# Reading a minibinder's interface with a deazaflavin-dependent oxidoreductase

A tryptophan near the beginning of the target's chain sits in a cradle formed by two binder helices and the loop between them. The target is a nitroreductase family deazaflavin-dependent oxidoreductase from Actinomycetota, and its partner is a helical minibinder of 93 residues.

Target sequence: MARTKNQARLPPRWFIRTAWTVHRALYRWTGGRLGLRRPRPGAWGIMWLHTVGRRSGREHSVMLGYVEDGPNLVTLAMNGWGEGEPAWWLNLQAGPKTRVDLVGGPRLVTGRAAEGDERERLWARWREIDTELDAFAARRPGTTAVVVLEPRTG

Starting binder: GLSKEVKEVFLLVAEHYEEYAEIEDDELGLKVFRKNFKKVKDKVSKLSQKDVEIIATEIIKVLEGNMFKYMTYDAISRFLKEAAKHLRRLAAQ

Backbone model:
Amino acid sequence: MARTKNQARLPPRWFIRTAWTVHRALYRWTGGRLGLRRPRPGAWGIMWLHTVGRRSGREHSVMLGYVEDGPNLVTLAMNGWGEGEPAWWLNLQAGPKTRVDLVGGPRLVTGRAAEGDERERLWARWREIDTELDAFAARRPGTTAVVVLEPRTG
Amino acid sequence: GLSKEVKEVFLLVAEHYEEYAEIEDDELGLKVFRKNFKKVKDKVSKLSQKDVEIIATEIIKVLEGNMFKYMTYDAISRFLKEAAKHLRRLAAQ
Repeated sequence: MARTKNQARLPPRWFIRTAWTVHRALYRWTGGRLGLRRPRPGAWGIMWLHTVGRRSGREHSVMLGYVEDGPNLVTLAMNGWGEGEPAWWLNLQAGPKTRVDLVGGPRLVTGRAAEGDERERLWARWREIDTELDAFAARRPGTTAVVVLEPRTG
Repeated sequence: GLSKEVKEVFLLVAEHYEEYAEIEDDELGLKVFRKNFKKVKDKVSKLSQKDVEIIATEIIKVLEGNMFKYMTYDAISRFLKEAAKHLRRLAAQ
């Protein structure tokens, strides 16, 4: 079989692989503050999520879109166009207590997957912002996690 | 206005984006990126924090538009070319 449409539709893998290097540099260059945004109707906010590498023990940071659900922050563990899980989600599952940087400052959070009715409701909310969401998710063999970050005091 | 040093970084990144837009091969892309990114890091390391934040702001704006969606090779190539045009316009003000 010749080419598949996935090859024609995906960016080069080297581009995907280098994105993490760029994200870390931007974070370091700005002290983790620049590029943050509060969510608005029809537009996700932007935050930095910090995790501890499950193998390395080193801190990793990633820029993520998010929405608010009451006191909770909600994002998706969509690995771009790939089948695997994003490293930040794997790290967060191994060490759920961490922090985010928001426009208003850092916040301590505990991460978890939404399930059942909560997941369905939050997926629908994300779809309102990203009309291609279902098509992107359908390309993955597994369920894309809806990740909820709950505020914590310690 | 933008400092001469910031404009020089925008022109450099624009050149890199134009180059990346034409690379599909993984081995070549990684090699070119590593060489190019070192040059950008070296220039940025010599700048004031204010100028670094200006540069990072414009790069983040470009990335935010596309980090969460499927992109075909043609779409990302077009994205990189438009981003380069934007950076060149900023440098020419």

All structures and binding outcomes here are computed predictions, and none has been tested by experiment.

That tryptophan, the target's Trp14, belongs to a helical stretch that also presents Phe15, Leu26 and Trp29 to the binder. Each step below compares a variant with the baseline, meaning the best design so far. Mutations carry forward only when their variant becomes the baseline.

## 1. Q49K and M67Y

Do Q49K and M67Y raise binding? They don't; predicted binding is about flat, and the starting design remains the baseline.

On the binder's third helix, Lys49 gives up glutamine's hydrogen bond to the backbone of target Trp29 and brings positive charge near target Arg33. Where Met67 grazed the target's Ala19 and His23, Tyr67 lies against Arg37 and Trp44, hydrogen-bonding to the latter's backbone. Gain and loss may cancel.

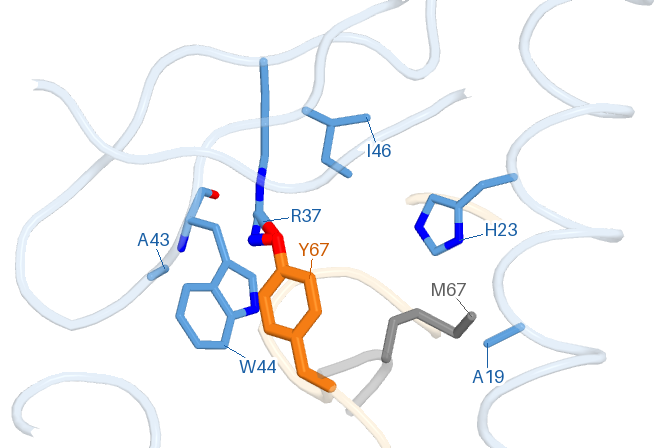
M67Y, with the old side chain gray, the new one orange, and target residues including His23, Arg37 and Trp44 blue. Only one of the repeated predictions is pictured each time, with dashes for its possible hydrogen bonds; some don't hold up in repeat predictions, and the text doesn't count them.

## 2. I60L and Y73W

Do I60L and Y73W compromise recognition of the target? No, predicted recognition improves greatly, and both mutations enter the baseline.

Leu60, on the third helix, keeps isoleucine's contacts with target Leu26 and Leu34 and adds His23 and Gly35. On the fourth helix, Tyr73 rested on target Pro12, whereas Trp73 spreads across Arg9, Pro11, Pro12 and Phe15 and makes a backbone-to-backbone hydrogen bond with Arg9. A broad indole plausibly suits these proline rings, though either mutation could supply the gain.

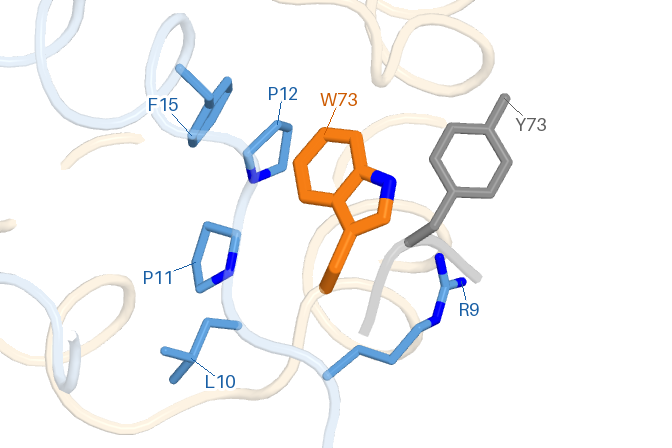
Y73W beside target Arg9, Pro11, Pro12 and Phe15.

## 3. Q49K and E64D

How would you characterise the impact of Q49K and E64D on the bound state? The modelled complex is destabilised, so the baseline stands.

Position 49 loses its faint contact around target Trp29. Asp64, also on the third helix, retains glutamate's salt bridge to target Arg37 and adds Ile46. Elsewhere, binder Lys41 and Glu53 let go of target Trp29 and Thr30, but the contacts offer no clear cause.

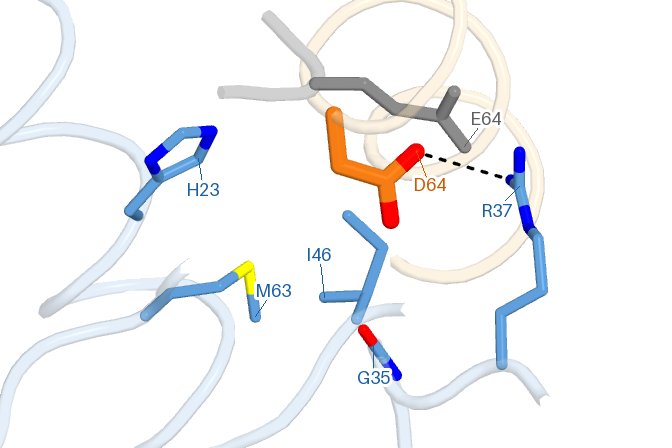
E64D with target Arg37, Ile46 and Met63.

## 4. F33S and W73L

Does the variant with F33S and W73L represent an improvement in binding? No, it is a large predicted regression and is set aside.

In the baseline, Phe33 on the second helix covers target Thr18, Thr21 and Val22, while Trp73 covers the target's proline-bearing loop. The variant cannot be placed reliably on the target, so its contacts are unknown. Losing both aromatics probably removes too much buried surface.

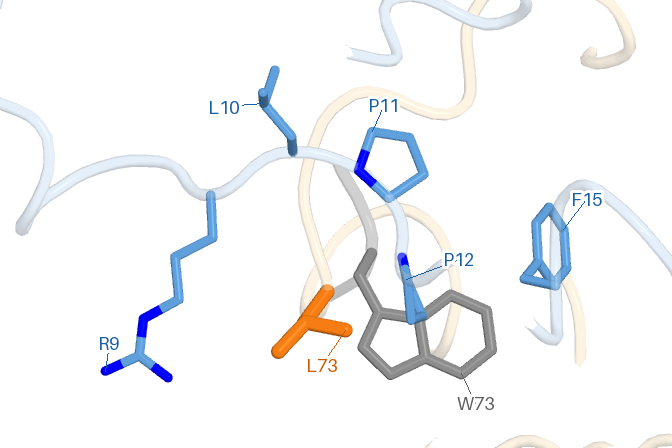
W73L with target Arg9, Pro11, Pro12 and Phe15.

## 5. F37S and L60V

Is the variant with F37S and L60V worse at binding than the baseline? Yes, it is predicted to be worse, and neither mutation stays.

Phe37, on the second helix, spans target Thr21, Val22, Ala25 and Trp29; serine holds none of them. Val60 keeps target Leu26 and Leu34 but loses His23 and Gly35. The binder also shifts, as might be expected when side chains along its hydrophobic face shrink.

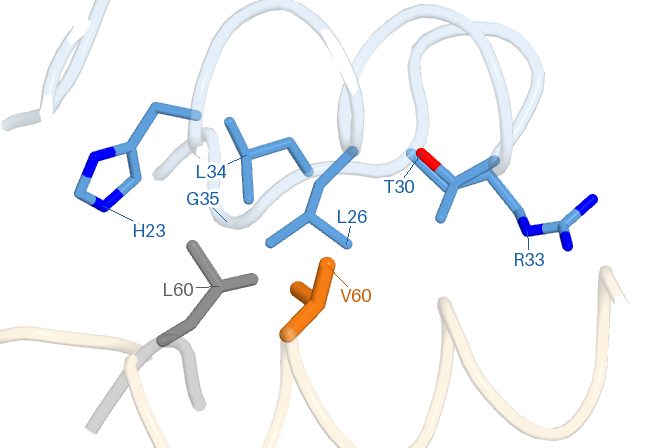
L60V among target His23, Leu26, Leu34 and Gly35.

## 6. D26W and Q49S

How, do D26W and Q49S change binding? They severely erode predicted binding, and the baseline holds.

Asp26, early in the second helix, hydrogen-bonds to the backbone of target Arg13 and Trp14, while Gln49 only brushes the target around Trp29. No dependable arrangement emerges for the variant. Replacing a small hydrogen-bond acceptor with a bulky ring seems the likelier cause, although it is not tested alone.

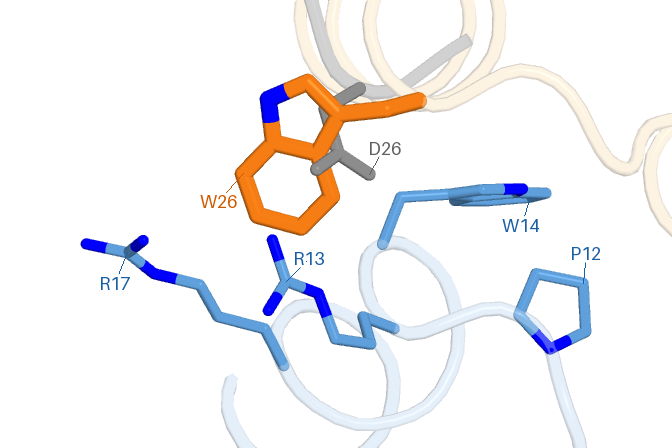
D26W with target Pro12, Arg13, Trp14 and Arg17.

## 7. E53A and E64D

Do E53A and E64D raise binding? They don't; they lower predicted binding and are dropped.

Glu53, on the third helix, forms a salt bridge with target Arg33 and leans on Thr30. Alanine loses both interactions, while Asp64 still pairs with target Arg37. The missing charge is a tempting explanation, but E64D also appears in the setback of step 3 and may contribute.

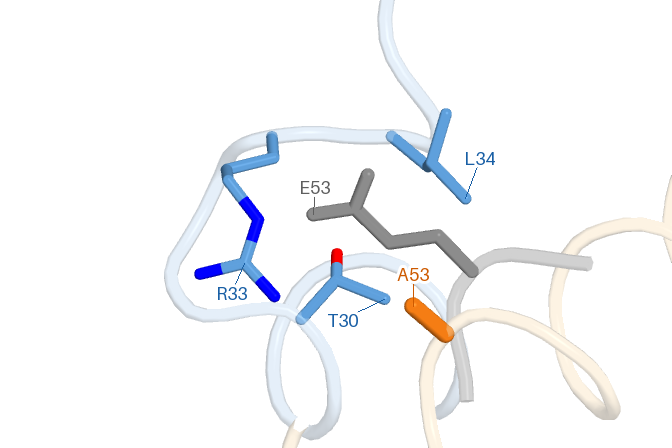
E53A near target Thr30, Arg33 and Leu34.

## 8. A56K and Y70F

Do A56K and Y70F compromise recognition? Yes, predicted recognition is badly compromised, leaving the baseline unchanged.

The third helix's small Ala56 sits against target Leu26, whereas Lys56 meets Trp29 instead. In the following loop, Tyr70 skimmed target Asp130, but Phe70 engages Trp44, Gly65 and Trp126. The binder moves, its Phe33 leaving target Thr21 and Val22 and its Phe37 leaving Ala25. The new contacts apparently come at the expense of established ones.

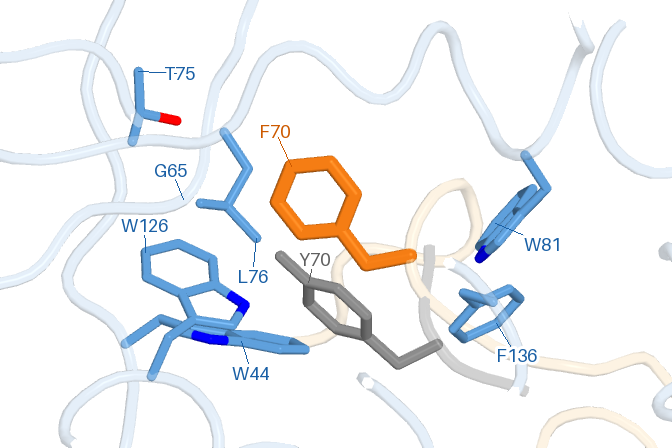
Y70F with target Trp44, Gly65 and Trp126.

## 9. I23F and Q49W

What do I23F and Q49W do to the bound state? It is strongly destabilised in the prediction, and both are discarded.

Ile23, in the binder's first loop, holds target Trp14 through packing and a backbone hydrogen bond; Gln49 lightly touches the target near Trp29. Either larger ring might crowd its surroundings, but the variant's placement is too uncertain to tell.

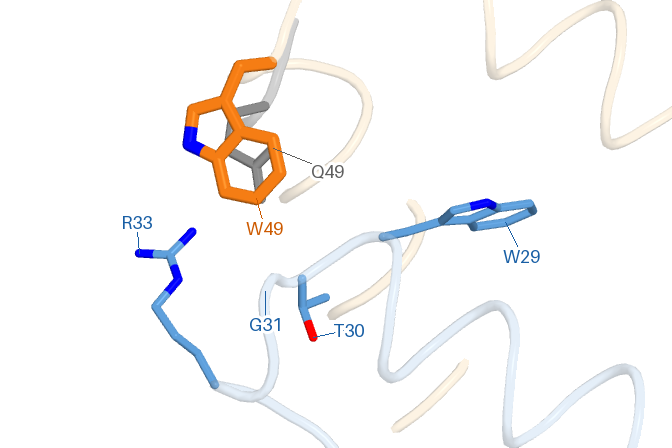
Q49W with target Trp29, Thr30, Gly31 and Arg33.

## 10. Q49T and K69Y

Is the variant with Q49T and K69Y an improvement? No, it is a regression in computed binding, so the baseline remains.

At the end of the third helix, Lys69 had no lasting partner. Tyr69 reaches target Ile16, Trp20 and Met78 and forms a backbone hydrogen bond with Trp81. Meanwhile Thr49 makes no stable contact, and binder Phe37 and Lys41 release target Trp29. That loosening may outweigh the tyrosine's additions.

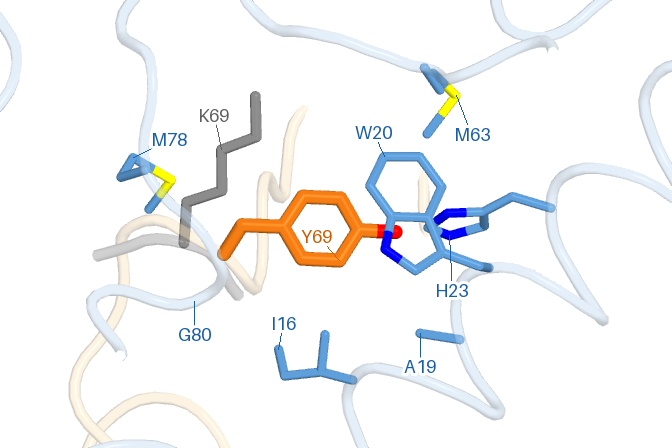
K69Y beside target Ile16, Trp20 and Met78.

## 11. K41R and M71K

Does the variant with K41R and M71K bind worse than the baseline? No, it is predicted to bind far better and becomes the new baseline.

Met71, in the loop before the fourth helix, only grazed target Pro11 and Phe136. Lys71 lays its hydrocarbon stem against target Trp81 and Phe136 and forms salt bridges with Asp130 and Glu132. Arg41, on the second helix, touches target Trp29 less than lysine did. The contacts point toward position 71, though the pair cannot prove it.

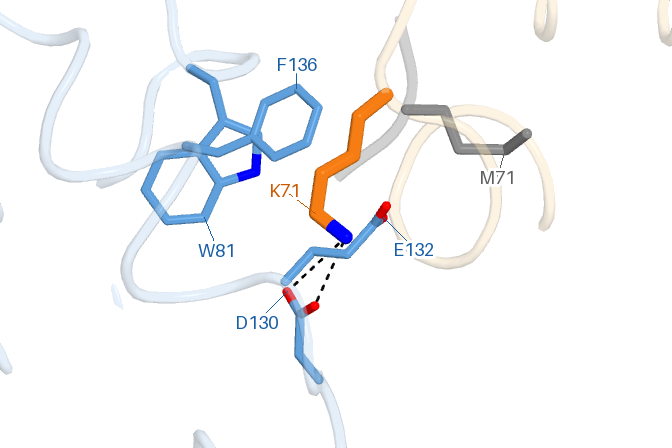
M71K among target Trp81, Asp130, Glu132 and Phe136.

## 12. Y20W and R41F

How do Y20W and R41F change binding? They leave predicted binding much as it is, and neither is kept.

Trp20, on the first helix, contacts target Trp14 just as tyrosine did. Phe41 turns arginine's glancing touch into packing against target Arg28 and Trp29. Both positions seem to tolerate these rings without evident profit.

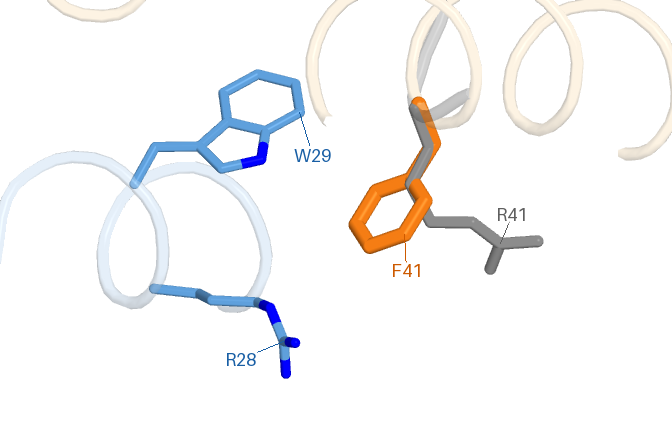
R41F next to target Arg28 and Trp29.

## 13. F37I and E64R

Do F37I and E64R raise binding? They don't; predicted binding falls sharply, and the baseline stands.

Phe37 rested on target Thr21 and Ala25, but Ile37 scarcely reaches Thr21. Arg64 keeps target Ile46 and hydrogen-bonds to the backbone of Leu36, yet it replaces the salt bridge to Arg37 with neighbouring positive charges. Repulsion and lost packing probably both matter.

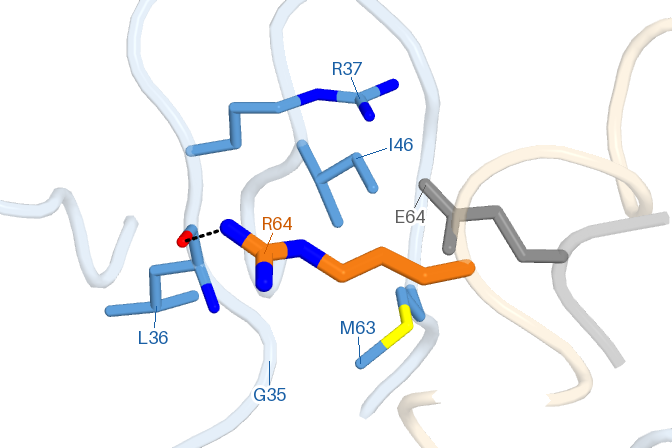
E64R with target Leu36, Arg37 and Ile46.

## 14. Q49K and K61A

Do Q49K and K61A compromise recognition? No, predicted recognition is essentially unaffected, and the baseline is retained.

In this baseline Gln49 hydrogen-bonds to the backbone of target Trp29, and lysine forfeits that bond. Position 61, further along the same helix, has no persistent target contact as lysine or alanine. Together with step 1, this suggests that the glutamine's bond is dispensable.

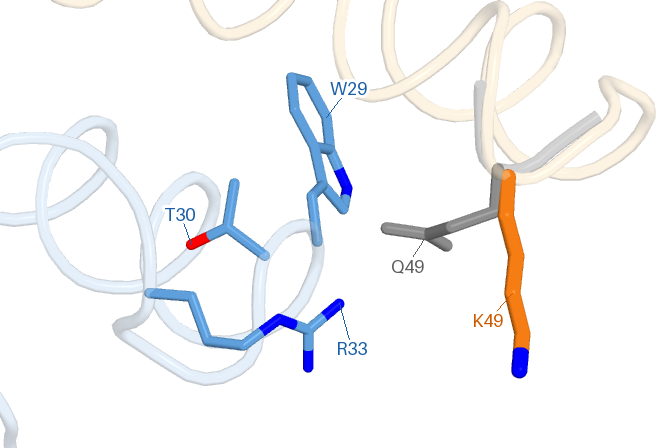
Q49K near target Trp29, Thr30 and Arg33.

## 15. G29I and L63T

How would you describe the effect of G29I and L63T on the bound state? The computed complex is greatly destabilised, so neither carries forward.

On the second helix, Ile29 presses against target Trp14, which glycine hardly touched. The binder shifts, and its Tyr20 and Ile23 lose that tryptophan, suggesting an overfilled cradle. On the third helix, Thr63 surrenders leucine's packing with target His23 and Met63, keeping only a trace of contact with His23.

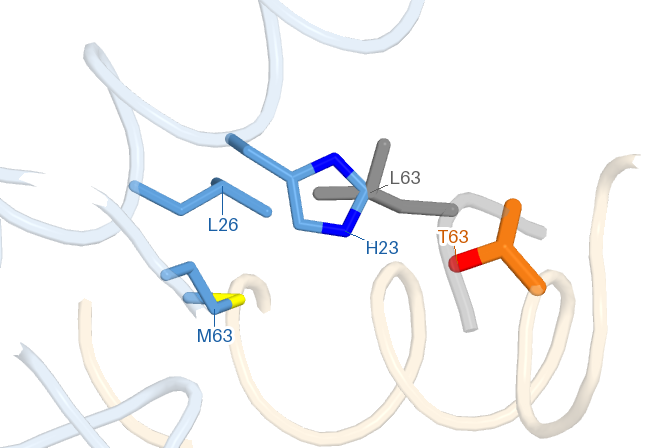
L63T with target His23, Leu26 and Met63.

## 16. F68H and I76W

Does the variant with F68H and I76W improve on the baseline? No, predicted binding regresses markedly, and the variant is dropped.

Phe68, late in the third helix, fits against target Trp44, Ile46, Leu64 and Gly65; the smaller, more polar histidine keeps only Trp44. On the fourth helix, Trp76 adds target Pro12 to isoleucine's Pro11 and Phe15, while binder Asp26 loses its hold on target Arg13. Both a poorly filled patch and extra bulk could contribute.

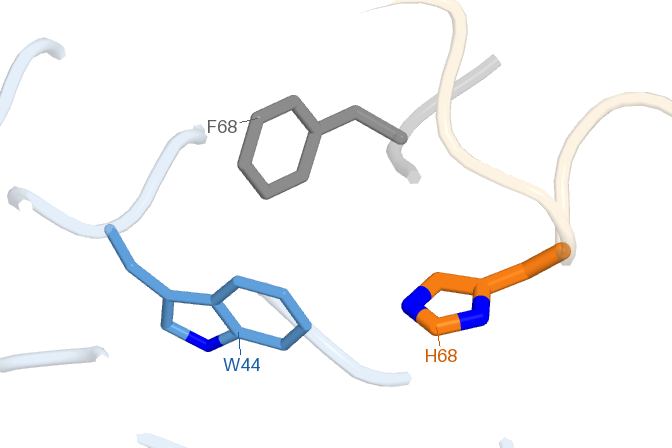
F68H beside target Trp44, with the old binder overlaid on the new pose.

## 17. E64W and W73Y

Is the variant with E64W and W73Y worse at binding? Yes, it is predicted to be far worse, and the baseline stays.

Trp64 lies against target His23, Arg37 and Ile46 but cannot replace glutamate's salt bridge. Tyr73 preserves most of tryptophan's contacts, including the backbone bond to target Arg9, but misses Pro11. Charge pairing and ring coverage are both plausible losses.

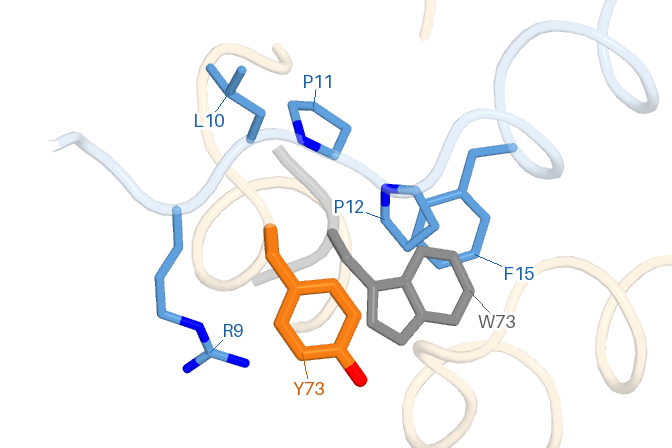
W73Y with target Arg9, Pro11, Pro12 and Phe15.

## 18. A56W and L60W

What do A56W and L60W do to binding? They erode it in the prediction and are not kept.

Trp56 settles against target Leu26 and Trp29, where alanine made only light contact with the target. Trp60 retains target Leu26 and Leu34 and exchanges Met63 for Gly35 and Ile46. However, binder Phe33 and Phe37 both lose target Thr21, and Phe37 also loses Ala25. The large rings may prop the second helix away.

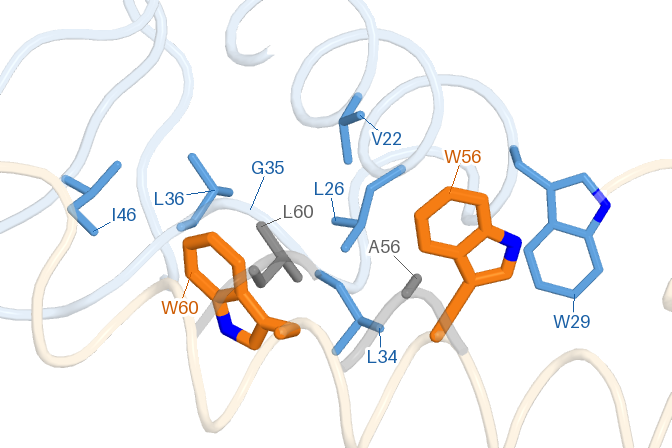
L60W and A56W among target Leu26, Trp29, Leu34 and Ile46.

## What this target wants from a binder

The best design in the series carries K41R, I60L, M71K and Y73W. It is predicted to bind far better than the start, with a confidently modelled interface.

Final sequence: GLSKEVKEVFLLVAEHYEEYAEIEDDELGLKVFRKNFKKVRDKVSKLSQKDVEIIATEILKVLEGNMFKYKTWDAISRFLKEAAKHLRRLAAQ

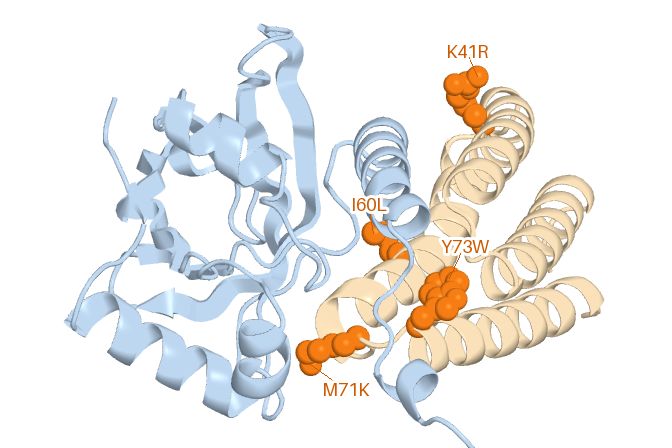
The whole final complex, with the target pale blue, the binder pale orange, and side chains that differ from the start as orange spheres.

Because the mutations come in pairs, preferences at single positions are inferences. Along the target's helical stretch, the predictions favor a closely fitted hydrophobic face, built from binder Phe33, Phe37, Leu60 and Leu63, with a small residue at 56. Around target Trp14, they favor keeping binder Tyr20 or a similar aromatic, Ile23, the hydrogen-bonding Asp26 and the room left by Gly29. Binder Trp73 suits the target's Pro11 and Pro12, and binder Phe68 suits the patch around Trp44 and Leu64.

The predictions also favor matched charges: binder Glu53 opposite Arg33, Glu64 opposite Arg37, and Lys71 reaching past aromatic rings to Asp130 and Glu132. Binder positions 41 and 61 look more forgiving, and 49 accepts lysine.

They disfavor shrinking the aromatic anchors, replacing Glu64 even with aspartate, and adding bulk at 29, 56 or 60. When a mutation gains contacts, check what the rest of the binder gives up to accommodate it.